Q: How can an antibody grip a patch where greasy side chains lie among acids and small polar groups? The target is a thioredoxin family protein from the Terrabacteria group.

Target: MDVLLLTQNDCGFCTQAKELLARLSGEYGFSVSTLDLNSTGGQALAMCGGVLFPPGIFLDGEPFSYGRPSERKLRREIERRLRSVQGDAHAIP

Starting antibody Fv, numbered sequentially along each chain: VH: EVKLEESGGGLVQPGGSMKLSCVASGFTESIYFINWVRQSPEKGLEWVAEILIIVRSLVTYYAESVKGRFTISSDKSKRSVYLQMNNLRAEDTGIYFCSLEVPPFDYWGQGTLVTVSS VL: QAVVTQESALTTSPGETVTLTCRSSTGAVTTANEPNWVQEKPDHLFTGLIGGISDRAPGVPARFSGSLIGDKAALTITGAQTDDEAIYFCALRYNGHLVFGGGTKLTVL

Backbone model:
């Protein structure tokens, strides 16, 4: 599972999201990529993902949320995705 | 470990065509960007094209000097990116590198030589 | 149209601190320019060092650090080593276009 944080300077919710994702990354073992909203890639991603206000959070490349972060919603979705990845070990070639 | 392998370079006459390939491996991220960059004694490092790999879309950018002649494309399932180069000119001669950005980090391949000469 | 300017050459000594700079012709360097630093060693061996202004790539020694200083991006080597002798490129992005500087040749004597 990979997480991308779309962020910008002087953004209180971006700071909260960074801190939250750092904590959850340590707990669940996923990596976090960061991209500035004002960069060319950041603008393209915001457009594609419907991000109206920073921060934007993308899980496995899919838009998940923008604006005020929610730890409860993040934990629920992270756990759901990690449970799905742990599929039947007998299915591995 | 992230690994990039370029291929497809060689000798070609002016006006000719060539297709470069870049295979990227050793990463799992779903959003990543691939750049082609060329190096020559006359111009140093010169950016050529970029493709932004986003699960739901692709976004491409081209240097003005190659726009209309070069096309960047991808095969997401193979984590491969291609540079189709048409109507080649002597000034397109150089070592062509692909670089992978997994934001914010860049990784570089070893390059493939393209020589455009009569 | 943007021009990225770097020192053409710098000389330092083992153990010294040296700072390489990266200037944009369009104004102050910001996060929107996505400043990054790449090291070139012989023969054409490129290694990404710094992205996102100050984020050190995995495996890059801690003596390398990136920052914004005034209107410029900067790469600082704290305690230079002889194997840091290389060419260092910075790159800045403008509306999807990536522009490289001319590179700084660092000599460590």
């Amino acid at each position: 599972m990979d997480v991308l944080l779309l962020t910008q300077n002087d953004c209180g919710f971006c700071t909260q999201a960074k801190e939250l994702l750092a904590r959850l990354s340590g707990e669940y073992g996923f990596s976090v990529s960061t991209l500035d909203l004002n960069s060319t890639g950041g603008q393209a991603l915001a457009m594609c993902g419907g991000v109206l206000f920073p921060p934007g959070i993308f899980l496995d490349g899919e838009p998940f949320s923008y604006g005020r972060p929610s730890e409860r919603k993040l934990r629920r979705e992270i756990e759901r995705r990690l449970r799905s990845v742990q599929g039947d070990a007998h299915a591995i070639p | 470990e992230v690994k990039l392998e370029e291929s497809g370079g060689g000798l070609v006459q002016p006006g000719g065509s060539m297709k470069l390939s870049c295979v990227a491996s050793g990463f799992t991220e779903s959003i990543y960007f691939i750049n082609w960059v060329r190096q020559s004694p006359e111009k140093g490092l010169e950016w050529v094209a970029e493709i932004l790999i986003i699960v739901r879309s692709l976004v491409t950018y081209y240097a003005e000097s190659v726009k209309g002649r070069f096309t960047i494309s991808s095969d997401k399932s193979k984590r491969s990116v291609y540079l189709q180069m048409n109507n080649l000119r002597a000034e397109d001669t150089g070592i062509y590198f692909c670089s992978l950005e997994v934001p914010p980090f860049d990784y570089w391949g070893q390059g493939t030589l393209v020589t455009v000469s009569s | 149209q943007a021009v990225v300017t770097q020192e053409s050459a710098l000389t330092t000594s083992p153990g010294e601190t040296v700072t390489l700079t990266c200037r944009s012709s369009t104004g102050a360097v910001t996060t929107a320019n996505e400043p990054n630093w790449v090291q070139e060693k012989p023969d054409h061996l490129f290694t990404g060092l710094i992205g996102g202004i100050s984020d050190r790539a995995p495996g890059v020694p801690a003596r390398f650090s990136g920052s914004l200083i005034g209107d410029k991006a900067a790469l600082t080597i704290t305690g230079a080593q002889t194997d840091d002798e290389a060419i260092y490129f910075c790159a800045l992005r403008y509306n999807g276009h990536l522009v490289f500087g001319g590179g700084t040749k660092l000599t460590v004597l």

A: It must cover the greasy parts while giving buried polar groups partners. Initially, heavy Ile31, Phe33 and Ile54 cover target Leu4, Leu35 and Leu45, with hydrogen bonds around them. All structures and outcomes here are computed, not measured. Each round mutates the template, the best design so far.

Q: Does the heavy E29N variant still hold onto the target as well as before?

A: Yes, about as well, by prediction. Glu29 rests against target Asp2 and hydrogen-bonds to Ser31, while the shorter Asn only grazes Asp2 and Ser33. Contacts gained elsewhere may compensate. The template stays.

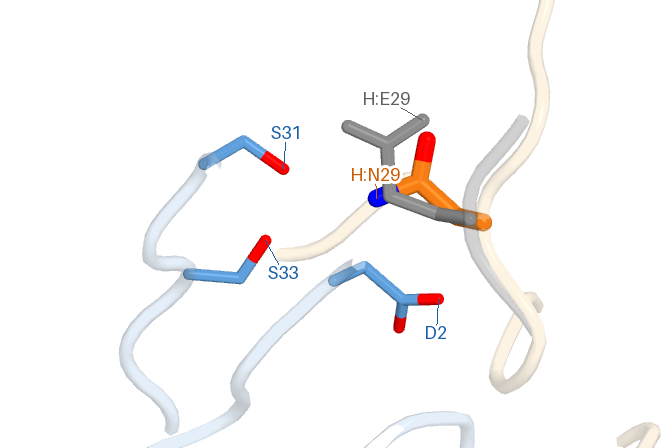
Heavy E29N near target Asp2, Ser31 and Ser33, with the old side chain gray, the new orange and the target blue. These views use one predicted model apiece and draw its polar contacts as dashes; the text counts only contacts that most of the models share.

Q: Does heavy I54M + V102I sacrifice binding strength?

A: No, predicted strength improves greatly, and both mutations enter the template. Ile54 contacts target Leu45; the longer, flexible Met also reaches Cys48. Position 102 skims target Ser33 either way. Better nonpolar coverage is a plausible cause, though neither mutation is tested alone.

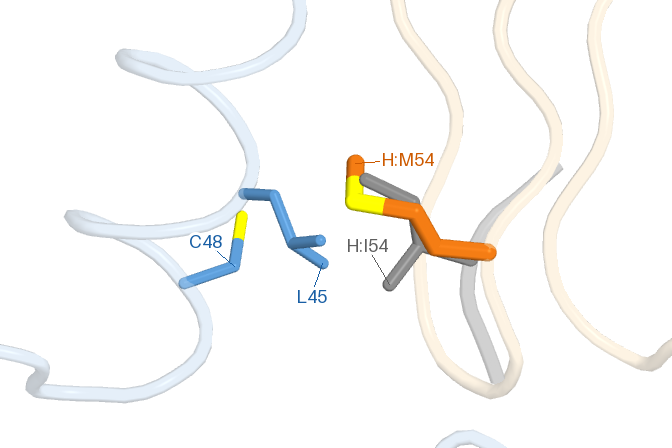
Heavy I54M beside target Leu45 and Cys48.

Q: In which direction does heavy S30H + F33L with light E34W push binding?

A: Sharply downward in the prediction, with no reliable bound arrangement. In the template, heavy Ser30 hydrogen-bonds to target Asp2, heavy Phe33 covers Leu35 and Gly41, and light Glu34 meets Ser39. Any of the three replacements could spoil the fit.

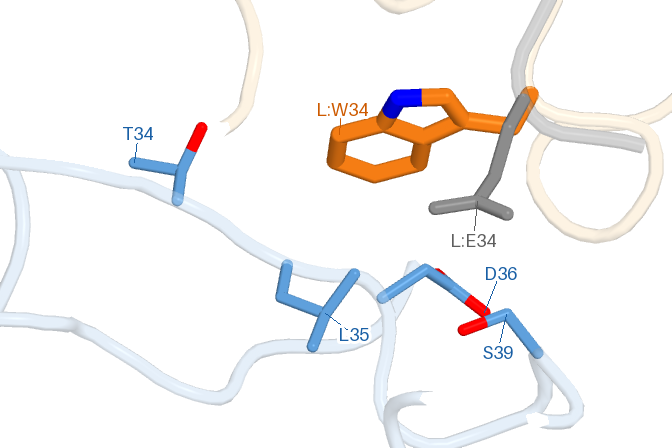
Light E34W, laid onto the earlier pose, near target Thr34, Leu35, Asp36 and Ser39.

Q: Does the binder bind the target better with heavy L58V and light I53T + H97S?

A: Yes, it is predicted to bind better, and all three carry forward. None of these positions has lasting target contact, before or after. Light Tyr94 gains a backbone hydrogen bond to target Thr40, while heavy Glu29 leaves Asp2, so the benefit may be indirect.

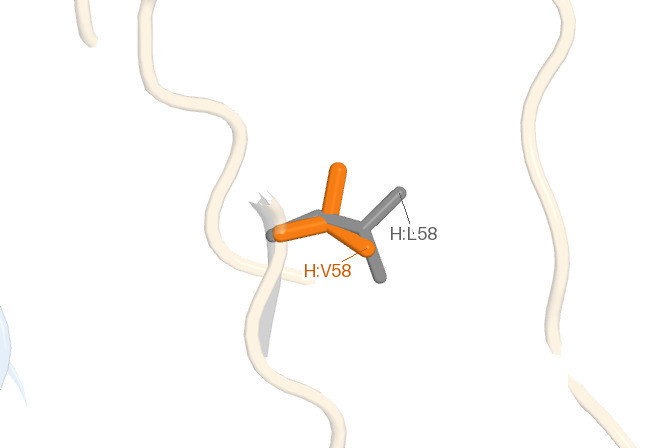
Heavy L58V, with no target residue close enough to draw.

Q: Could heavy E29H give the binder a tighter hold?

A: No, the modelled hold is looser. His keeps the hydrogen bond to target Ser31 and adds contact with Asp2, so local contacts don't explain the drop. Light Tyr94 does lose its bond to Thr40.

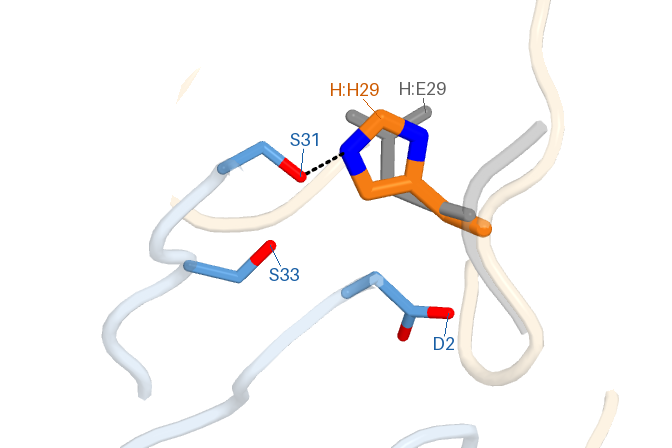
Heavy E29H beside target Asp2, Ser31 and Ser33.

Q: Explain how light T31D changes binding.

A: It severely erodes predicted binding. Thr31 hydrogen-bonds to target Asp36, whereas Asp bonds to Asn9 instead, probably because the two carboxylates repel. Light Ala32 also loses target Asn38, and light Tyr94 loses Thr40.

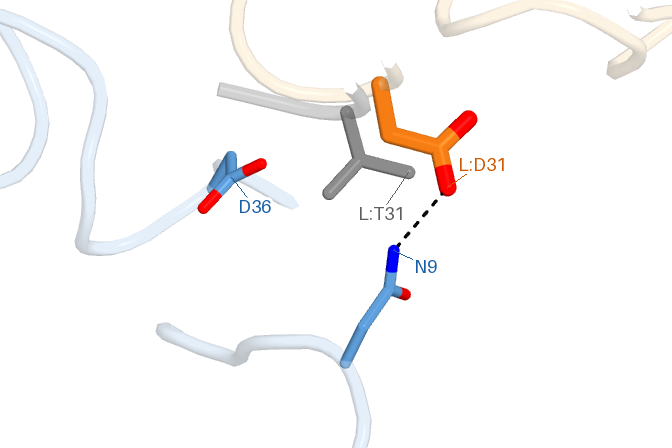
Light T31D with target Asn9 and Asp36.

Q: With heavy R56K + P104Q and light N95H, does it hold on as well as before?

A: No, it is expected to hold far less well, and its placement is uncertain. Heavy Arg56 forms a salt bridge with target Glu62; heavy Pro104 and light Asn95 only brush Thr34 and Thr40. Lys keeps the charge, but its different geometry, or the loss of proline's stiffness, might matter.

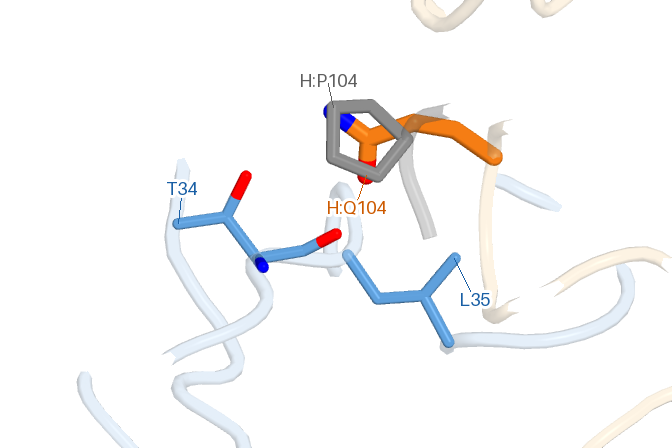
Heavy P104Q near target Thr34 and Leu35.

Q: Does heavy I31H + M54V + V55K cost binding strength?

A: Yes, predicted strength falls steeply, and no dependable complex emerges. Ile31 nestles among target Leu4, Leu45, Phe58 and Gly61, Met54 spans Leu45 and Cys48, and Val55 lies on Gly61. Adding polar groups while shortening the reach at 54 probably undermines this hydrophobic cluster.

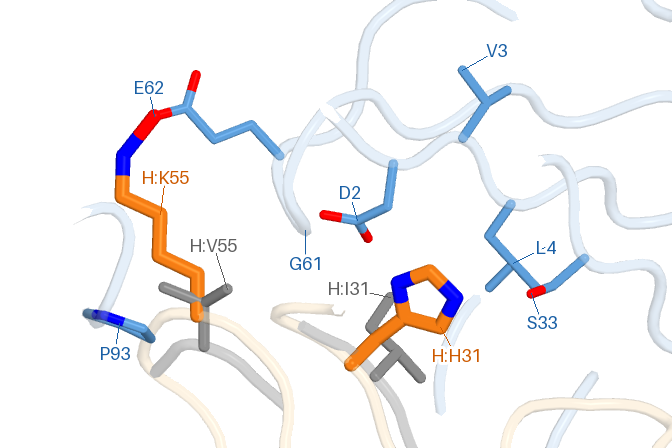
Heavy I31H and V55K amid target Asp2, Val3, Leu4, Ser33, Gly61, Glu62 and Pro93.

Q: Which way does heavy R56P with light A32I + N95L push binding?

A: Far downward, by computation, leaving the pose in doubt. Pro cannot replace heavy Arg56's salt bridge to target Glu62, and Ile may crowd Asn38, where light Ala32 fits. Light Asn95 has only a glancing contact to lose. Individual effects remain unresolved.

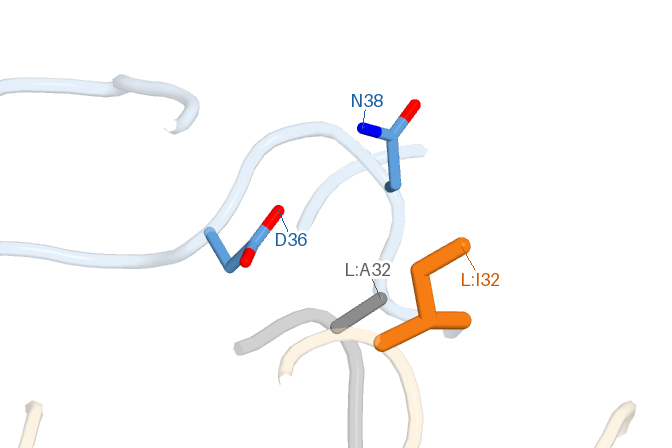
Light A32I near target Asp36 and Asn38.

Q: Does it bind better with light G96L?

A: No, predicted binding is worse. Gly96's backbone hydrogen-bonds to target Thr40, which Leu merely grazes. Light Asn95 picks up a backbone bond to Thr40 as Tyr94 loses one, suggesting that the loop rearranges without glycine's flexibility.

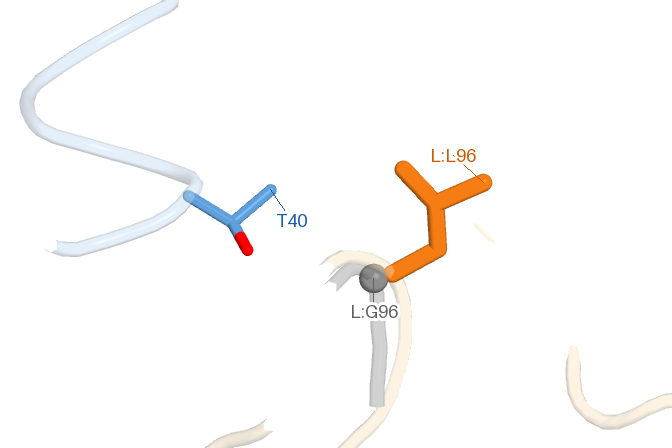
Light G96L beside target Thr40.

Q: Could heavy L52E + V55I + I102Y tighten the hold?

A: No, the computed hold is much looser, and the antibody docks differently. Leu52 trades faint contact with target Gly41 and Ala44 for a Glu salt bridge to Arg72. Position 55 moves from Gly61 to Glu79, Leu82 and Arg83, and Tyr102 finds no steady partner. These new contacts apparently cannot replace the original fit.

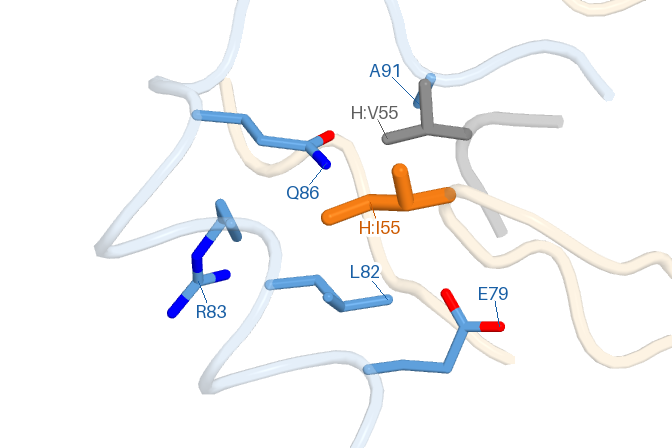
Heavy V55I, with the old binder laid onto the new pose, near target Glu79, Leu82, Arg83, Gln86 and Ala91.

Q: Briefly, how does heavy E101R change binding?

A: It boosts predicted binding and joins the template. Neither Glu nor Arg has sustained target contact, so contacts offer no explanation. The charge reversal might suit the site's acidic groups from a distance, or alter the loop's shape.

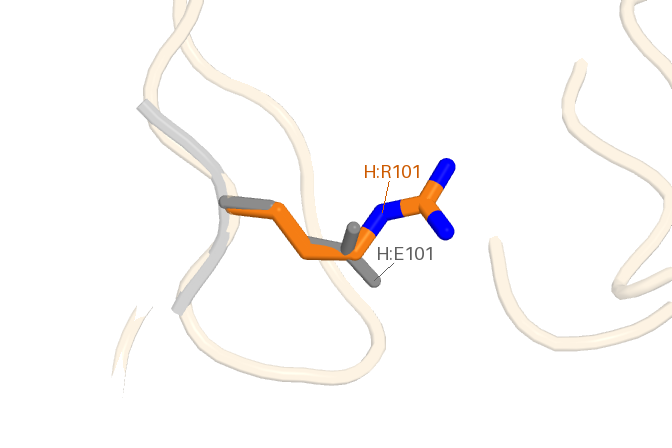
Heavy E101R, with no target residue within drawing range.

Q: Does the variant with heavy T28F + P104V and light N95I hold on as well as before?

A: No, far less well in the model. Old and new side chains alike only skim target Asp2, Thr34 and Thr40, respectively. However, heavy Glu29 loses Ser31, and heavy Pro103 loses both Leu35 and its backbone bond with Thr34. Replacing the neighbouring proline may unsettle that loop.

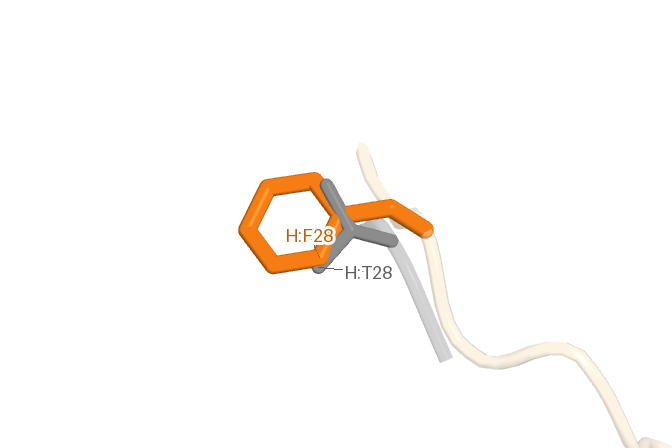
Heavy T28F, with no target residue near enough to show.

Q: Does heavy F33L + L52V sacrifice binding strength?

A: Yes, a great deal of predicted strength. Unlike Phe33, Leu misses target Leu35 and hardly reaches Gly41, while Val52 loses Leu52's slight touch on Ala44. Shrinking both probably leaves this surface poorly covered, although heavy Met54 now meets Ala44.

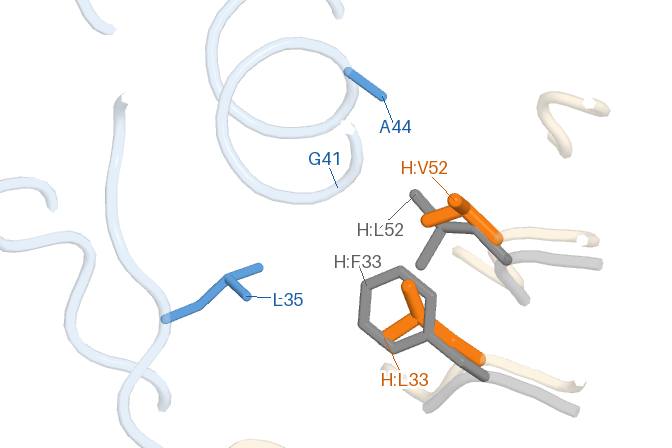
Heavy F33L and L52V near target Leu35, Gly41 and Ala44.

Q: In which direction does heavy F33R alone push binding?

A: Steeply downward, in a prediction that settles on no trustworthy pose. A flexible, charged side chain replaces the flat ring on target Leu35 and Gly41, a surface that seems to need broad nonpolar cover.

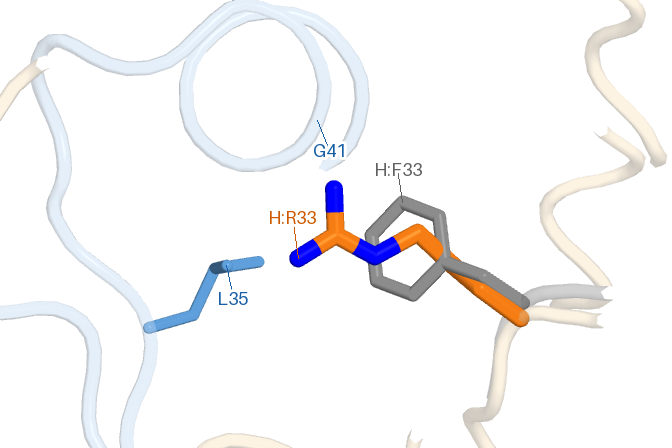
Heavy F33R beside target Leu35 and Gly41.

Q: Is binding better with heavy M54I + V58L + I102V?

A: No, it is predicted to be worse. All three restore starting residues. Ile54 keeps target Leu45 but loses Cys48, while contacts at 58 and 102 remain absent or marginal. This supports Met54's value without isolating it.

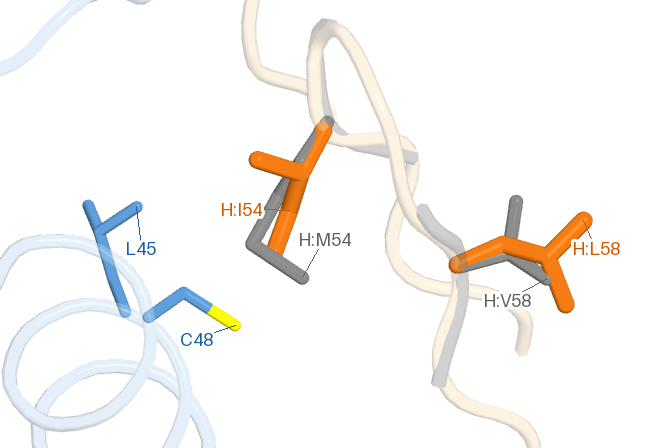
Heavy M54I and V58L, shown with target Leu45 and Cys48.

Q: Could heavy E29I with light N95S + G96E give a tighter hold?

A: No, a looser one is expected. Heavy Ile29 touches target Asp2 but cannot keep the hydrogen bond to Ser31. Light Ser95 gains a backbone bond to Thr40, while Glu96 loses glycine's by now faint contact there. No single mutation can be blamed.

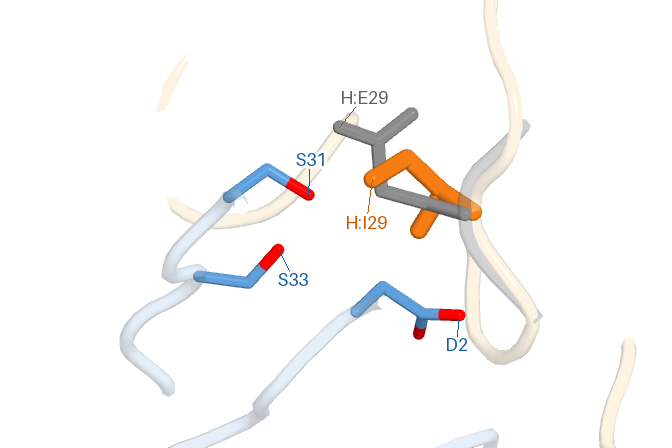
Heavy E29I near target Asp2, Ser31 and Ser33.

Q: Which design ranks best overall?

A: The template carrying heavy I54M + L58V + E101R + V102I and light I53T + H97S. Its predicted binding is far better than the start's, with a confidently modelled interface.

Final design: VH: EVKLEESGGGLVQPGGSMKLSCVASGFTESIYFINWVRQSPEKGLEWVAEILIMVRSVVTYYAESVKGRFTISSDKSKRSVYLQMNNLRAEDTGIYFCSLRIPPFDYWGQGTLVTVSS VL: QAVVTQESALTTSPGETVTLTCRSSTGAVTTANEPNWVQEKPDHLFTGLIGGTSDRAPGVPARFSGSLIGDKAALTITGAQTDDEAIYFCALRYNGSLVFGGGTKLTVL

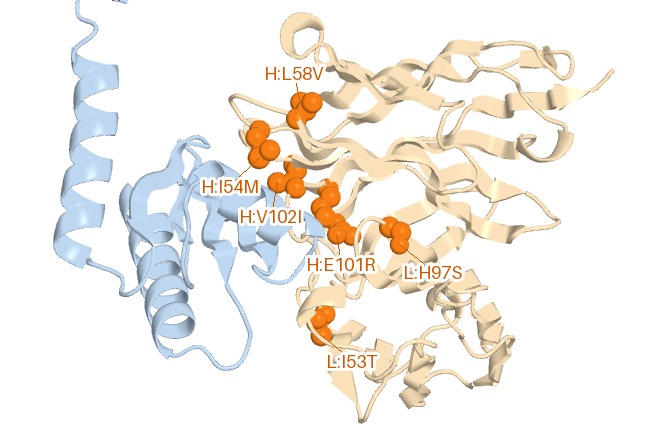
The final complex, target pale blue and binder pale orange, with side chains that differ from the start as orange spheres.

Q: What does this target want from a binder?

A: The predictions favor a nonpolar core: heavy Phe33's ring on target Leu35 and Gly41, branched heavy Ile31 among Leu4, Leu45 and Phe58, long heavy Met54 reaching Cys48, and heavy Val55 on Gly61. Around it, the best design pairs heavy Ser30 with target Asp2, heavy Arg56 with Glu62, light Thr31 with Asp36, and the backbones of heavy Pro103 and light Tyr94 with Thr34 and Thr40. Away from direct contact, Arg is favored over Glu at heavy 101.

The predictions argue against charge at heavy 33, an acid at light 31, bulk at light 96 and His at heavy 29, where Asn is tolerated. Shrinking core side chains or replacing heavy Arg56 or Pro104 also looks risky, though that evidence comes only from combined mutations.